# Fitting a nanobody to the strand and helices of a bacterial toxin

The surface at stake is a compact patch where the target's first strand runs beside its helices. Greasy side chains sit in the middle, and charged ones, both positive and negative, surround them. The target is the cytotoxic translational repressor of a toxin-antitoxin stability system from Thermoflexus, and the sequence used here may be only one domain of it. Toxins of this kind slow bacterial growth by interfering with protein synthesis.

The binder is a nanobody, a single antibody domain that reaches its target mainly through loops called CDRs. Every structure and every effect on binding described here was computed by a structure prediction model; none was measured in a laboratory.

Target sequence: MLTIRFSRKALKDLERLPTKHRQQILEHIALLAEEANPRLTKIRHDRGLLLSHRAGEYRLYVQRGRGLLQILGIRKRNDAYR

Starting nanobody sequence: EVQLVESGGGLVRAGGSLRLSCAASLRTFRLGDKNVGWFRQDPGKEREFVAAIIAKYDFTSYPDSVKGRFTISKDNARNAVYLQMNNLKPEDTAVYYCAVMDELSSDPADVDYWGQGTQVTVSS

The predicted pose of the binder on its target:
């Protein structure tokens, strides 16, 4: 099971979500941290491995460390502009 | 400047329970709007992550060493955050610190405000 961390940006993203979607995403993150082999899609990044995970209408951007799951951002899927 | 004050520490036999409380010195510093954590420290070692809560959303995070035994919670009416510790083991003996952070982190370097600490001693 992974220890969950949230970056400051991810907390701001979370705050902007509608209440129902925020609750669903938080429940999803809790389950993701308990999974042995979570479904994560690799996304290349300049300074290391960035991963994403689909959560309903949203995509989570995460980093994994030893025993850690860092939530870096939350975006609505197919968001053309931010 | 706000001060965090822990209480509820003490001596307990293995298998016992304790509840720690964390309160802020200013009533206007609302713990229910903060990211709050508990860390513990043995003499001569670095502070070790024990629990954290995003208080606004009641979202909690624990390391494997305490999962199922410890529970972090909030009480907005009392402006307090608690650590309920059950099935205590001698290995849980440490000074326990309340912490407030701008992010949700298990790294003591990311803590903005530390409490004074409260001693927990678990005897065999």
């Amino acid at each position: 099971m992974l220890t969950i961390r949230f970056s400051r940006k991810a907390l701001k993203d979370l705050e902007r979500l509608p209440t129902k979607h925020r609750q669903q995403i938080l429940e999803h993150i809790a389950l993701l941290a308990e999974e042995a082999n979570p479904r994560l899609t690799k996304i290349r990044h300049d300074r290391g491995l960035l991963l994403s995970h689909r959560a309903g209408e949203y995509r989570l951007y995460v980093q994994r460390g030893r025993g850690l799951l860092q939530i870096l951002g939350i975006r609505k899927r197919n968001d053309a502009y931010r | 400047e706000v001060q965090l004050v822990e209480s509820g520490g003490g001596l307990v036999r293995a298998g016992g329970s304790l509840r720690l409380s964390c309160a802020a010195s200013l009533r206007t510093f609302r713990l229910g709007d903060k990211n709050v954590g508990w860390f513990r420290q043995d003499p001569g070692k670095e502070r070790e992550f024990v629990a954290a809560i995003i208080a606004k959303y009641d979202f909690t995070s624990y390391p494997d060493s305490v999962k199922g035994r410890f529970t972090i919670s909030k009480d907005n009416a009392r402006n307090a955050v608690y650590l309920q510790m059950n099935n205590l083991k001698p290995e849980d003996t440490a000074v326990y610190y309340c912490a407030v952070m701008d992010e949700l982190s298990s790294d003591p370097a990311d803590v903005d405000y530390w409490g004074q600490g409260t001693q927990v001693t678990v005897s065999s």

Residues are numbered straight along each chain, not by an antibody numbering scheme.

## The starting interface

In the starting model, the binder's CDR2 covered the greasy center. I54 packed against the target's F6 and L11, Y57 against L14, R22 and L26, and F59 against I4, F6 and L26. Around them, K56 formed a salt bridge with the target's E15, and the side chain of S61 hydrogen-bonded to the backbone of I4.

CDR3 handled the positive side of the patch. D102 paired with the target's R8, D110 paired with R5, and S105 hydrogen-bonded to R5. E103 touched S7, while L104 packed on F6 and also joined it backbone to backbone. Two framework residues helped from outside the loops: F49 packed on T3, and K67 packed on M1 and paired with E34. This design was the first lead.

## CDR3 beside R8 and R5

Round 1 combined Y57F + D102L + L104I. Here is the call for the trio: predicted binding was far down, and the lead stayed as it was. Y57 had covered L14, R22 and L26, D102 had paired with R8, and L104 had packed on F6. The model could not place the new side chains reliably. Losing the negative charge opposite R8 may have contributed, but with three edits at once, none can be singled out.

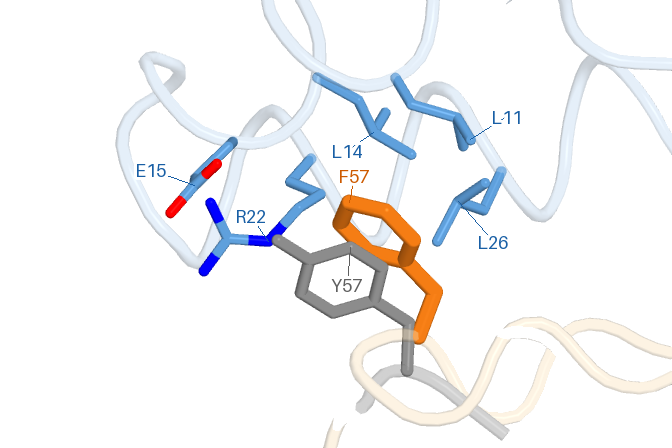
Close-up of Y57F, laid onto the earlier design's pose, with the old side chain in gray, the new one in orange and target residues L11, L14, E15, R22 and L26 in blue. Dashes in these pictures mark polar contacts in a single prediction; only those that persist from model to model count as bonds in the text.

Round 2 tested D102V alone. D102V made predicted binding much weaker, so the edit was dropped. In the lead, D102 packed on the target's R8 and formed a salt bridge with it. Valine has no charge to offer an arginine, which probably cost the design in this setting. The prediction gave no dependable new contacts for V102.

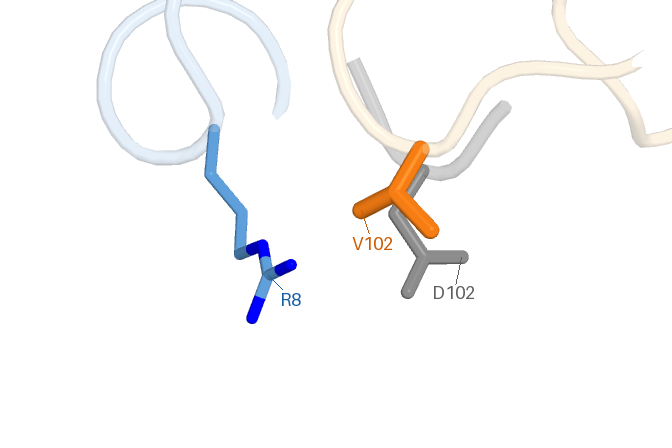
Close-up of D102V beside target residue R8.

Round 3 tested S105Q. Our model estimated that S105Q greatly diminished binding, and serine was kept. S105 had hydrogen-bonded to the target's R5. Glutamine is also polar, so lost polarity is a poor explanation; its greater bulk may have been harder to fit. The variant's own contacts were too uncertain to settle the matter.

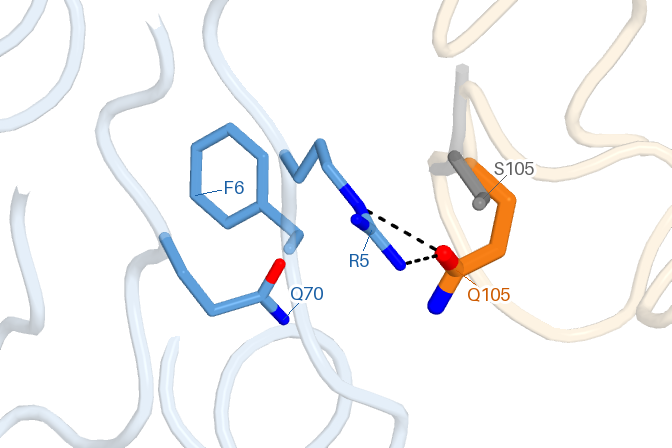
Close-up of S105Q near target residues R5, F6 and Q70.

## CDR2 over the greasy center, with CDR3 at F6

Round 4 combined Y57G + F59A + D102E. Predicted binding strength for this variant seemed far lower than for the running best, and the lead was unchanged. Y57 and F59 had together covered I4, F6, L14, R22 and L26 on the target, while D102 had paired with R8. Glycine and alanine remove both aromatic rings, a likely loss on a greasy surface. Glutamate keeps the negative charge at 102, but its separate effect is unknown, and no reliable pose emerged.

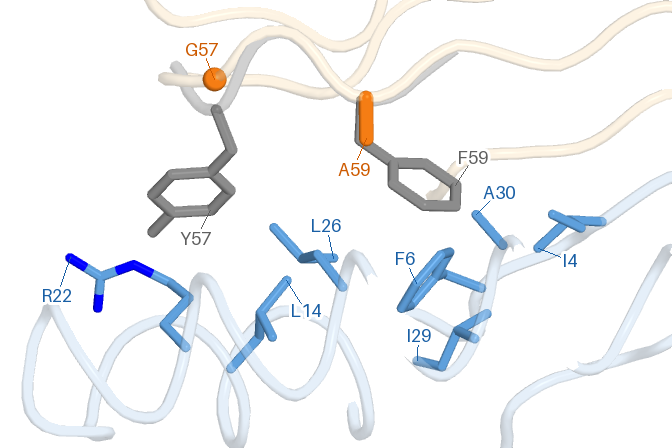
Close-up of F59A and Y57G, laid onto the earlier design's pose, with target residues I4, F6, L14, R22, L26, I29 and A30.

Round 5 tested L104M. Curator note — with L104M in place, the binder plausibly bound the target about the same, by prediction. It was not carried forward, so L104 remained. Methionine kept both of leucine's contacts with the target's F6, the backbone-to-backbone hydrogen bond and the side-chain packing. Both residues are greasy and similar in size, which fits the level result.

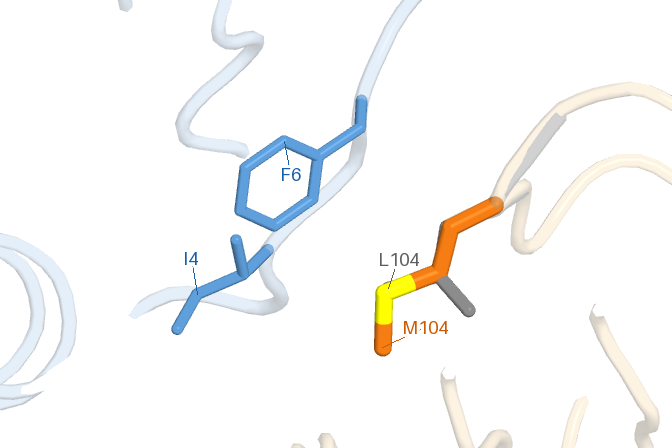
Close-up of L104M near target residues I4 and F6.

Round 6 combined I54L + K56L + F59S. The triple change was predicted to hurt binding badly, and the lead stood. In that lead, I54 packed on F6 and L11, K56 paired with E15, and F59 covered I4, F6 and L26. Leucine at 56 gives up the positive charge facing E15, and serine at 59 gives up an aromatic ring. Either loss could matter, but the round cannot separate them, and the model offered no firm replacement contacts.

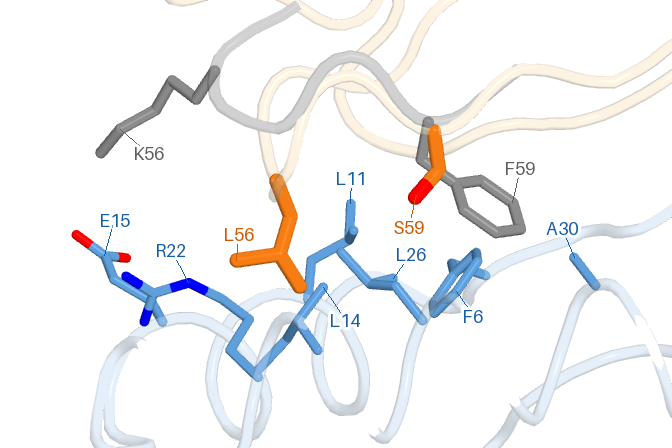
Close-up of F59S and K56L, laid onto the earlier design's pose, with target residues F6, L11, L14, E15, R22, L26 and A30.

## The CDR2 side chains, one by one and together

Round 7 tested F59W. Here is the call for F59W: predicted binding was far down, and phenylalanine stayed. F59 sat against the target's I4, F6 and L26. Tryptophan is still aromatic and greasy but distinctly larger, so a shortage of room is a reasonable inference. The modelled position of W59 was too uncertain to confirm it.

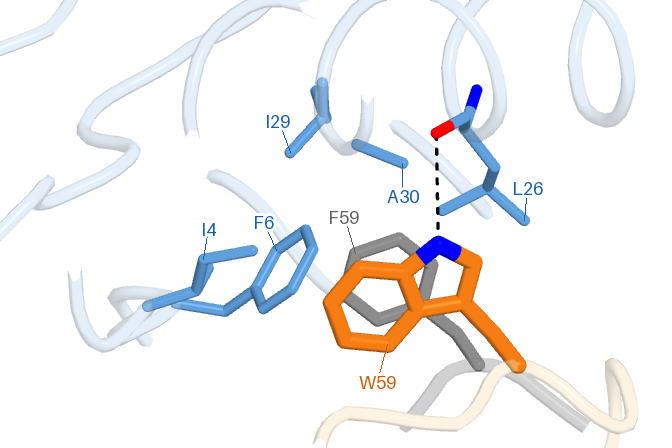
Close-up of F59W near target residues I4, F6, L26, I29 and A30.

Round 8 tested Y57S. Y57S made predicted binding much weaker, and the lead kept its tyrosine. Y57 had packed across the target's L14, R22 and L26. Serine retains a hydroxyl group but has no ring, so it probably leaves much of that surface uncovered. Its actual placement could not be read with confidence.

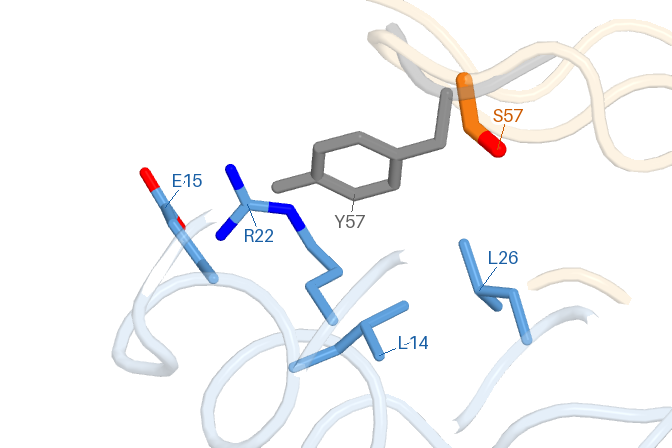
Close-up of Y57S, laid onto the earlier design's pose, with target residues L14, E15, R22 and L26.

Round 9 tested I54V. Our model estimated that I54V strongly diminished binding, so isoleucine remained. I54 had packed on the target's F6 and L11. Valine is greasy and of similar shape but slightly smaller, and may fill the space less well. That is a small change for so large a predicted drop, and without a trustworthy pose the contacts do not fully explain it.

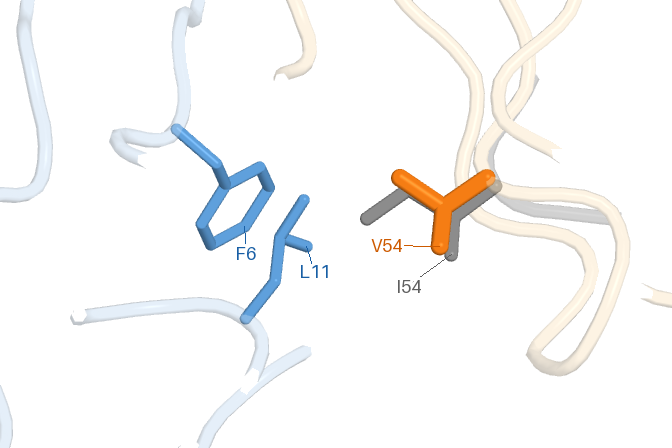
Close-up of I54V near target residues F6 and L11.

Round 10 tested Y57F by itself. Predicted binding strength for the Y57F variant seemed far lower than for the running best, and the edit was rejected. Phenylalanine keeps the ring that packed on the target's L14, R22 and L26, and loses only the hydroxyl. That group may therefore matter, although the lead's listed contacts at Y57 were all packing and do not show how. The new ring had no settled position.

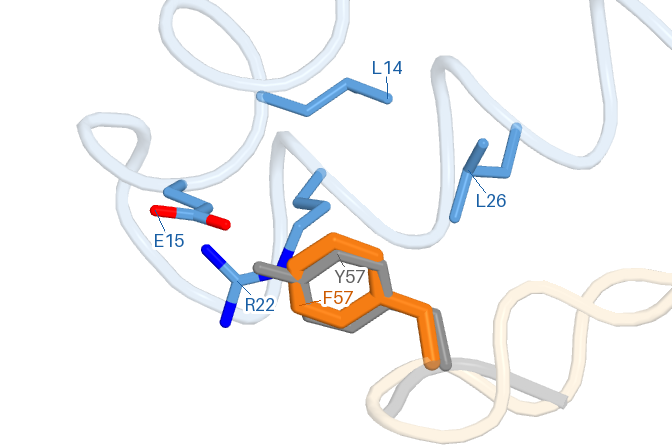
Close-up of Y57F near target residues L14, E15, R22 and L26.

Round 11 combined I54L + Y57F + D110E. Curator note — with these three in place, the binder plausibly bound the target much worse, by prediction, and the lead held. I54 had covered F6 and L11, Y57 had covered L14, R22 and L26, and D110 had paired with R5. Y57F had already fared badly alone, so it may have weighed here too. Glutamate preserves the charge at 110, but its own effect stayed hidden, as did the new contacts.

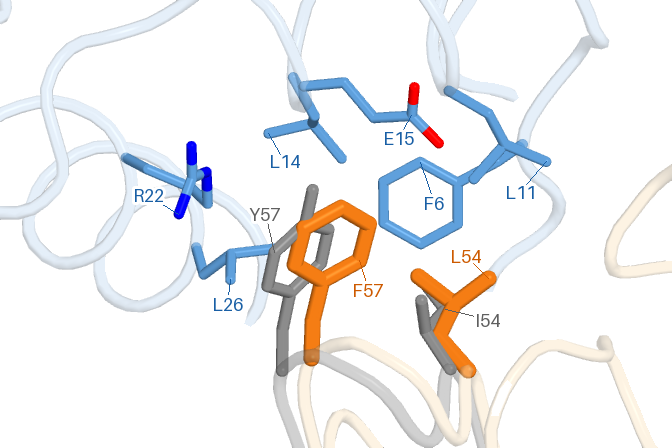
Close-up of Y57F and I54L near target residues F6, L11, L14, E15, R22 and L26.

## Position 104 against F6

Round 12 tested L104V. The L104V change was predicted to hurt binding badly, and leucine stayed. L104 had packed on the target's F6 and shared a backbone-to-backbone hydrogen bond with it. Valine is greasy but smaller, so it probably covers less of F6. Whether the backbone contact survived could not be judged from the uncertain model.

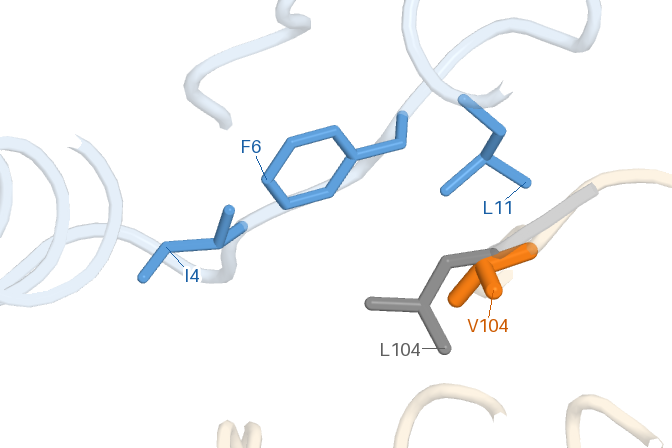
Close-up of L104V, laid onto the earlier design's pose, with target residues I4, F6 and L11.

Round 13 tested L104D. Here is the call for L104D: predicted binding was far down, and the lead did not change. The edit put a negative charge where leucine had packed on the target's F6. A charged group is a poor match for a greasy ring, which likely explains the loss. No dependable contacts were seen for D104.

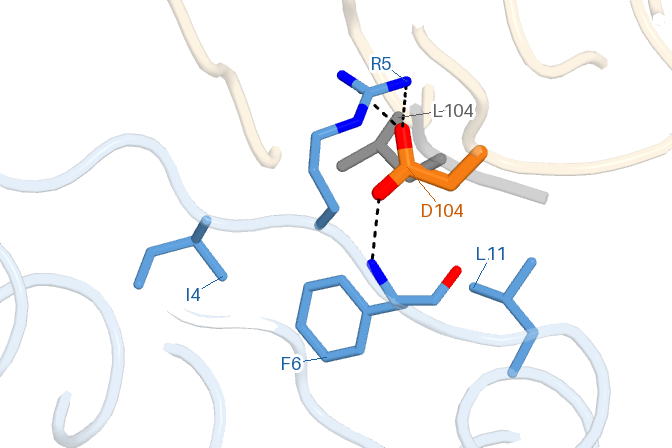
Close-up of L104D near target residues I4, R5, F6 and L11.

Round 14 tested L104Y. L104Y made predicted binding plainly stronger, and the edit was carried forward into a new lead. Y104 kept the backbone-to-backbone hydrogen bond and the packing on the target's F6. Its larger, aromatic side chain may suit that neighbor better than leucine did.

Contacts moved elsewhere too. E103 gained a salt bridge with R5 but lost its packing on S7, and S105 now packed on R5. I54 no longer reached L11, and S61 lost its hydrogen bond to the backbone of I4.

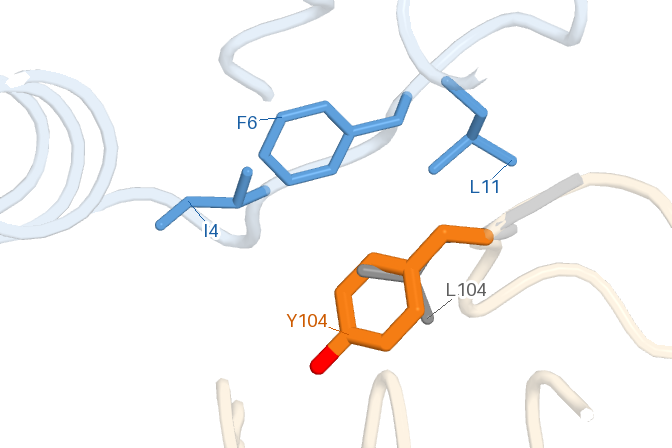
Close-up of L104Y near target residues I4, F6 and L11.

## Both loops around the strand

Round 15 combined I54Y + E103T + Y104F on the new lead. Our model estimated that the trio greatly diminished binding, so Y104 and its neighbors were retained. I54 had packed on the target's F6, E103 had paired with R5 and packed on R8, and Y104 had held F6 by packing and through its backbone. Threonine cannot replace the negative charge of E103, a plausible source of trouble. Still, the three effects cannot be separated, and the new pose was unreliable.

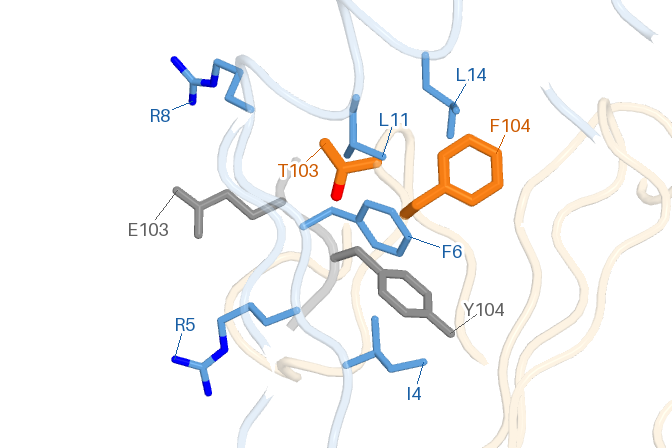
Close-up of Y104F and E103T near target residues I4, R5, F6, R8, L11 and L14.

Round 16 combined D58N + S61Q + D102V on the same lead. Predicted binding strength for this variant seemed plainly higher than for the running best, and all three edits were carried forward. Position 58 had no steady target contact before or after. S61 had only grazed the target's I4, whereas Q61 packed on it and its side chain hydrogen-bonded to I4's backbone; glutamine's longer polar side chain probably helped it reach.

At 102, the salt bridge with R8 gave way to packing by valine. E103 regained contact with S7, and S106 both packed on T3 and hydrogen-bonded to it, while S105 lost its packing on R5. No single edit can claim the gain.

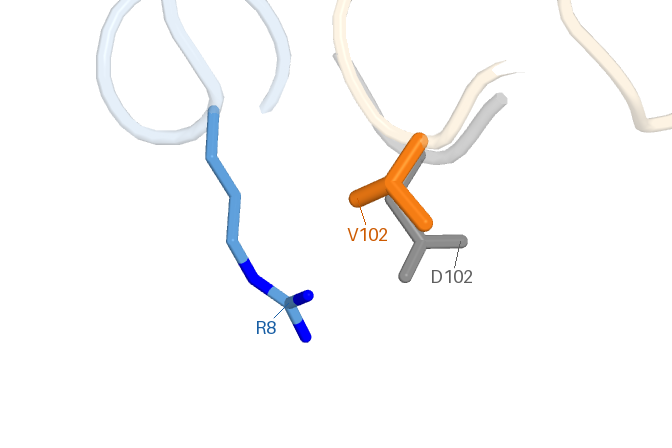
Close-up of D102V beside target residue R8.

## The finished complex

The design from round 16 was the overall best, carrying L104Y + D58N + S61Q + D102V relative to the start. Its binding was predicted to be far better than the starting design's, with moderate confidence in the modelled interface. Whether it really binds is unknown.

Final nanobody sequence: EVQLVESGGGLVRAGGSLRLSCAASLRTFRLGDKNVGWFRQDPGKEREFVAAIIAKYNFTQYPDSVKGRFTISKDNARNAVYLQMNNLKPEDTAVYYCAVMVEYSSDPADVDYWGQGTQVTVSS

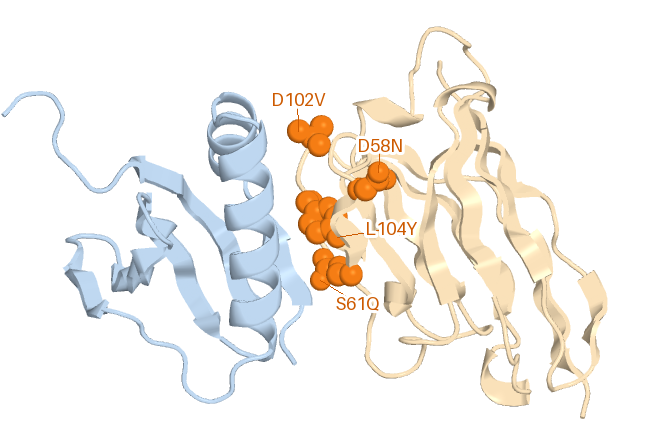
The whole final complex, with the target in pale blue, the binder in pale orange and the side chains that differ from the start as orange spheres.

## What this target wants from a binder

The predictions favor a greasy, closely fitted CDR2 over the target's F6, I4, L14 and L26. Position 57 favored tyrosine: phenylalanine and serine each fared far worse alone, so both the ring and the hydroxyl appear to count. Position 59 favored phenylalanine over the bulkier tryptophan; smaller replacements failed only in combinations. Position 54 favored isoleucine, with even valine predicted to be costly.

At position 104, the predictions favor a large side chain against F6. Tyrosine did best, leucine and methionine were about level, and valine and aspartate did much worse. Phenylalanine was tried only alongside other edits, so the value of tyrosine's hydroxyl there remains open.

Around the center, charge matching is the sensible default. The final model keeps K56 facing E15, K67 facing E34, and E103 and D110 facing R5. Changes at 56, 103 and 110 were tested only in groups, so the need for each is suggested, not shown. At 105, serine was favored over the bulkier glutamine. At 61, glutamine looks promising for reaching the backbone of I4, but it arrived with two other edits.

Position 102 carries the subtlest lesson. Valine there was predicted to be harmful in the starting design, yet it belonged to the improved combination once Y104 was in place and D58N and S61Q came with it. The charge facing R8 therefore seems to depend on its surroundings, and an edit rejected in one design may deserve another look in a later one. What the predictions advise against most clearly is trimming the greasy contacts, crowding F59's site or placing a charge against F6.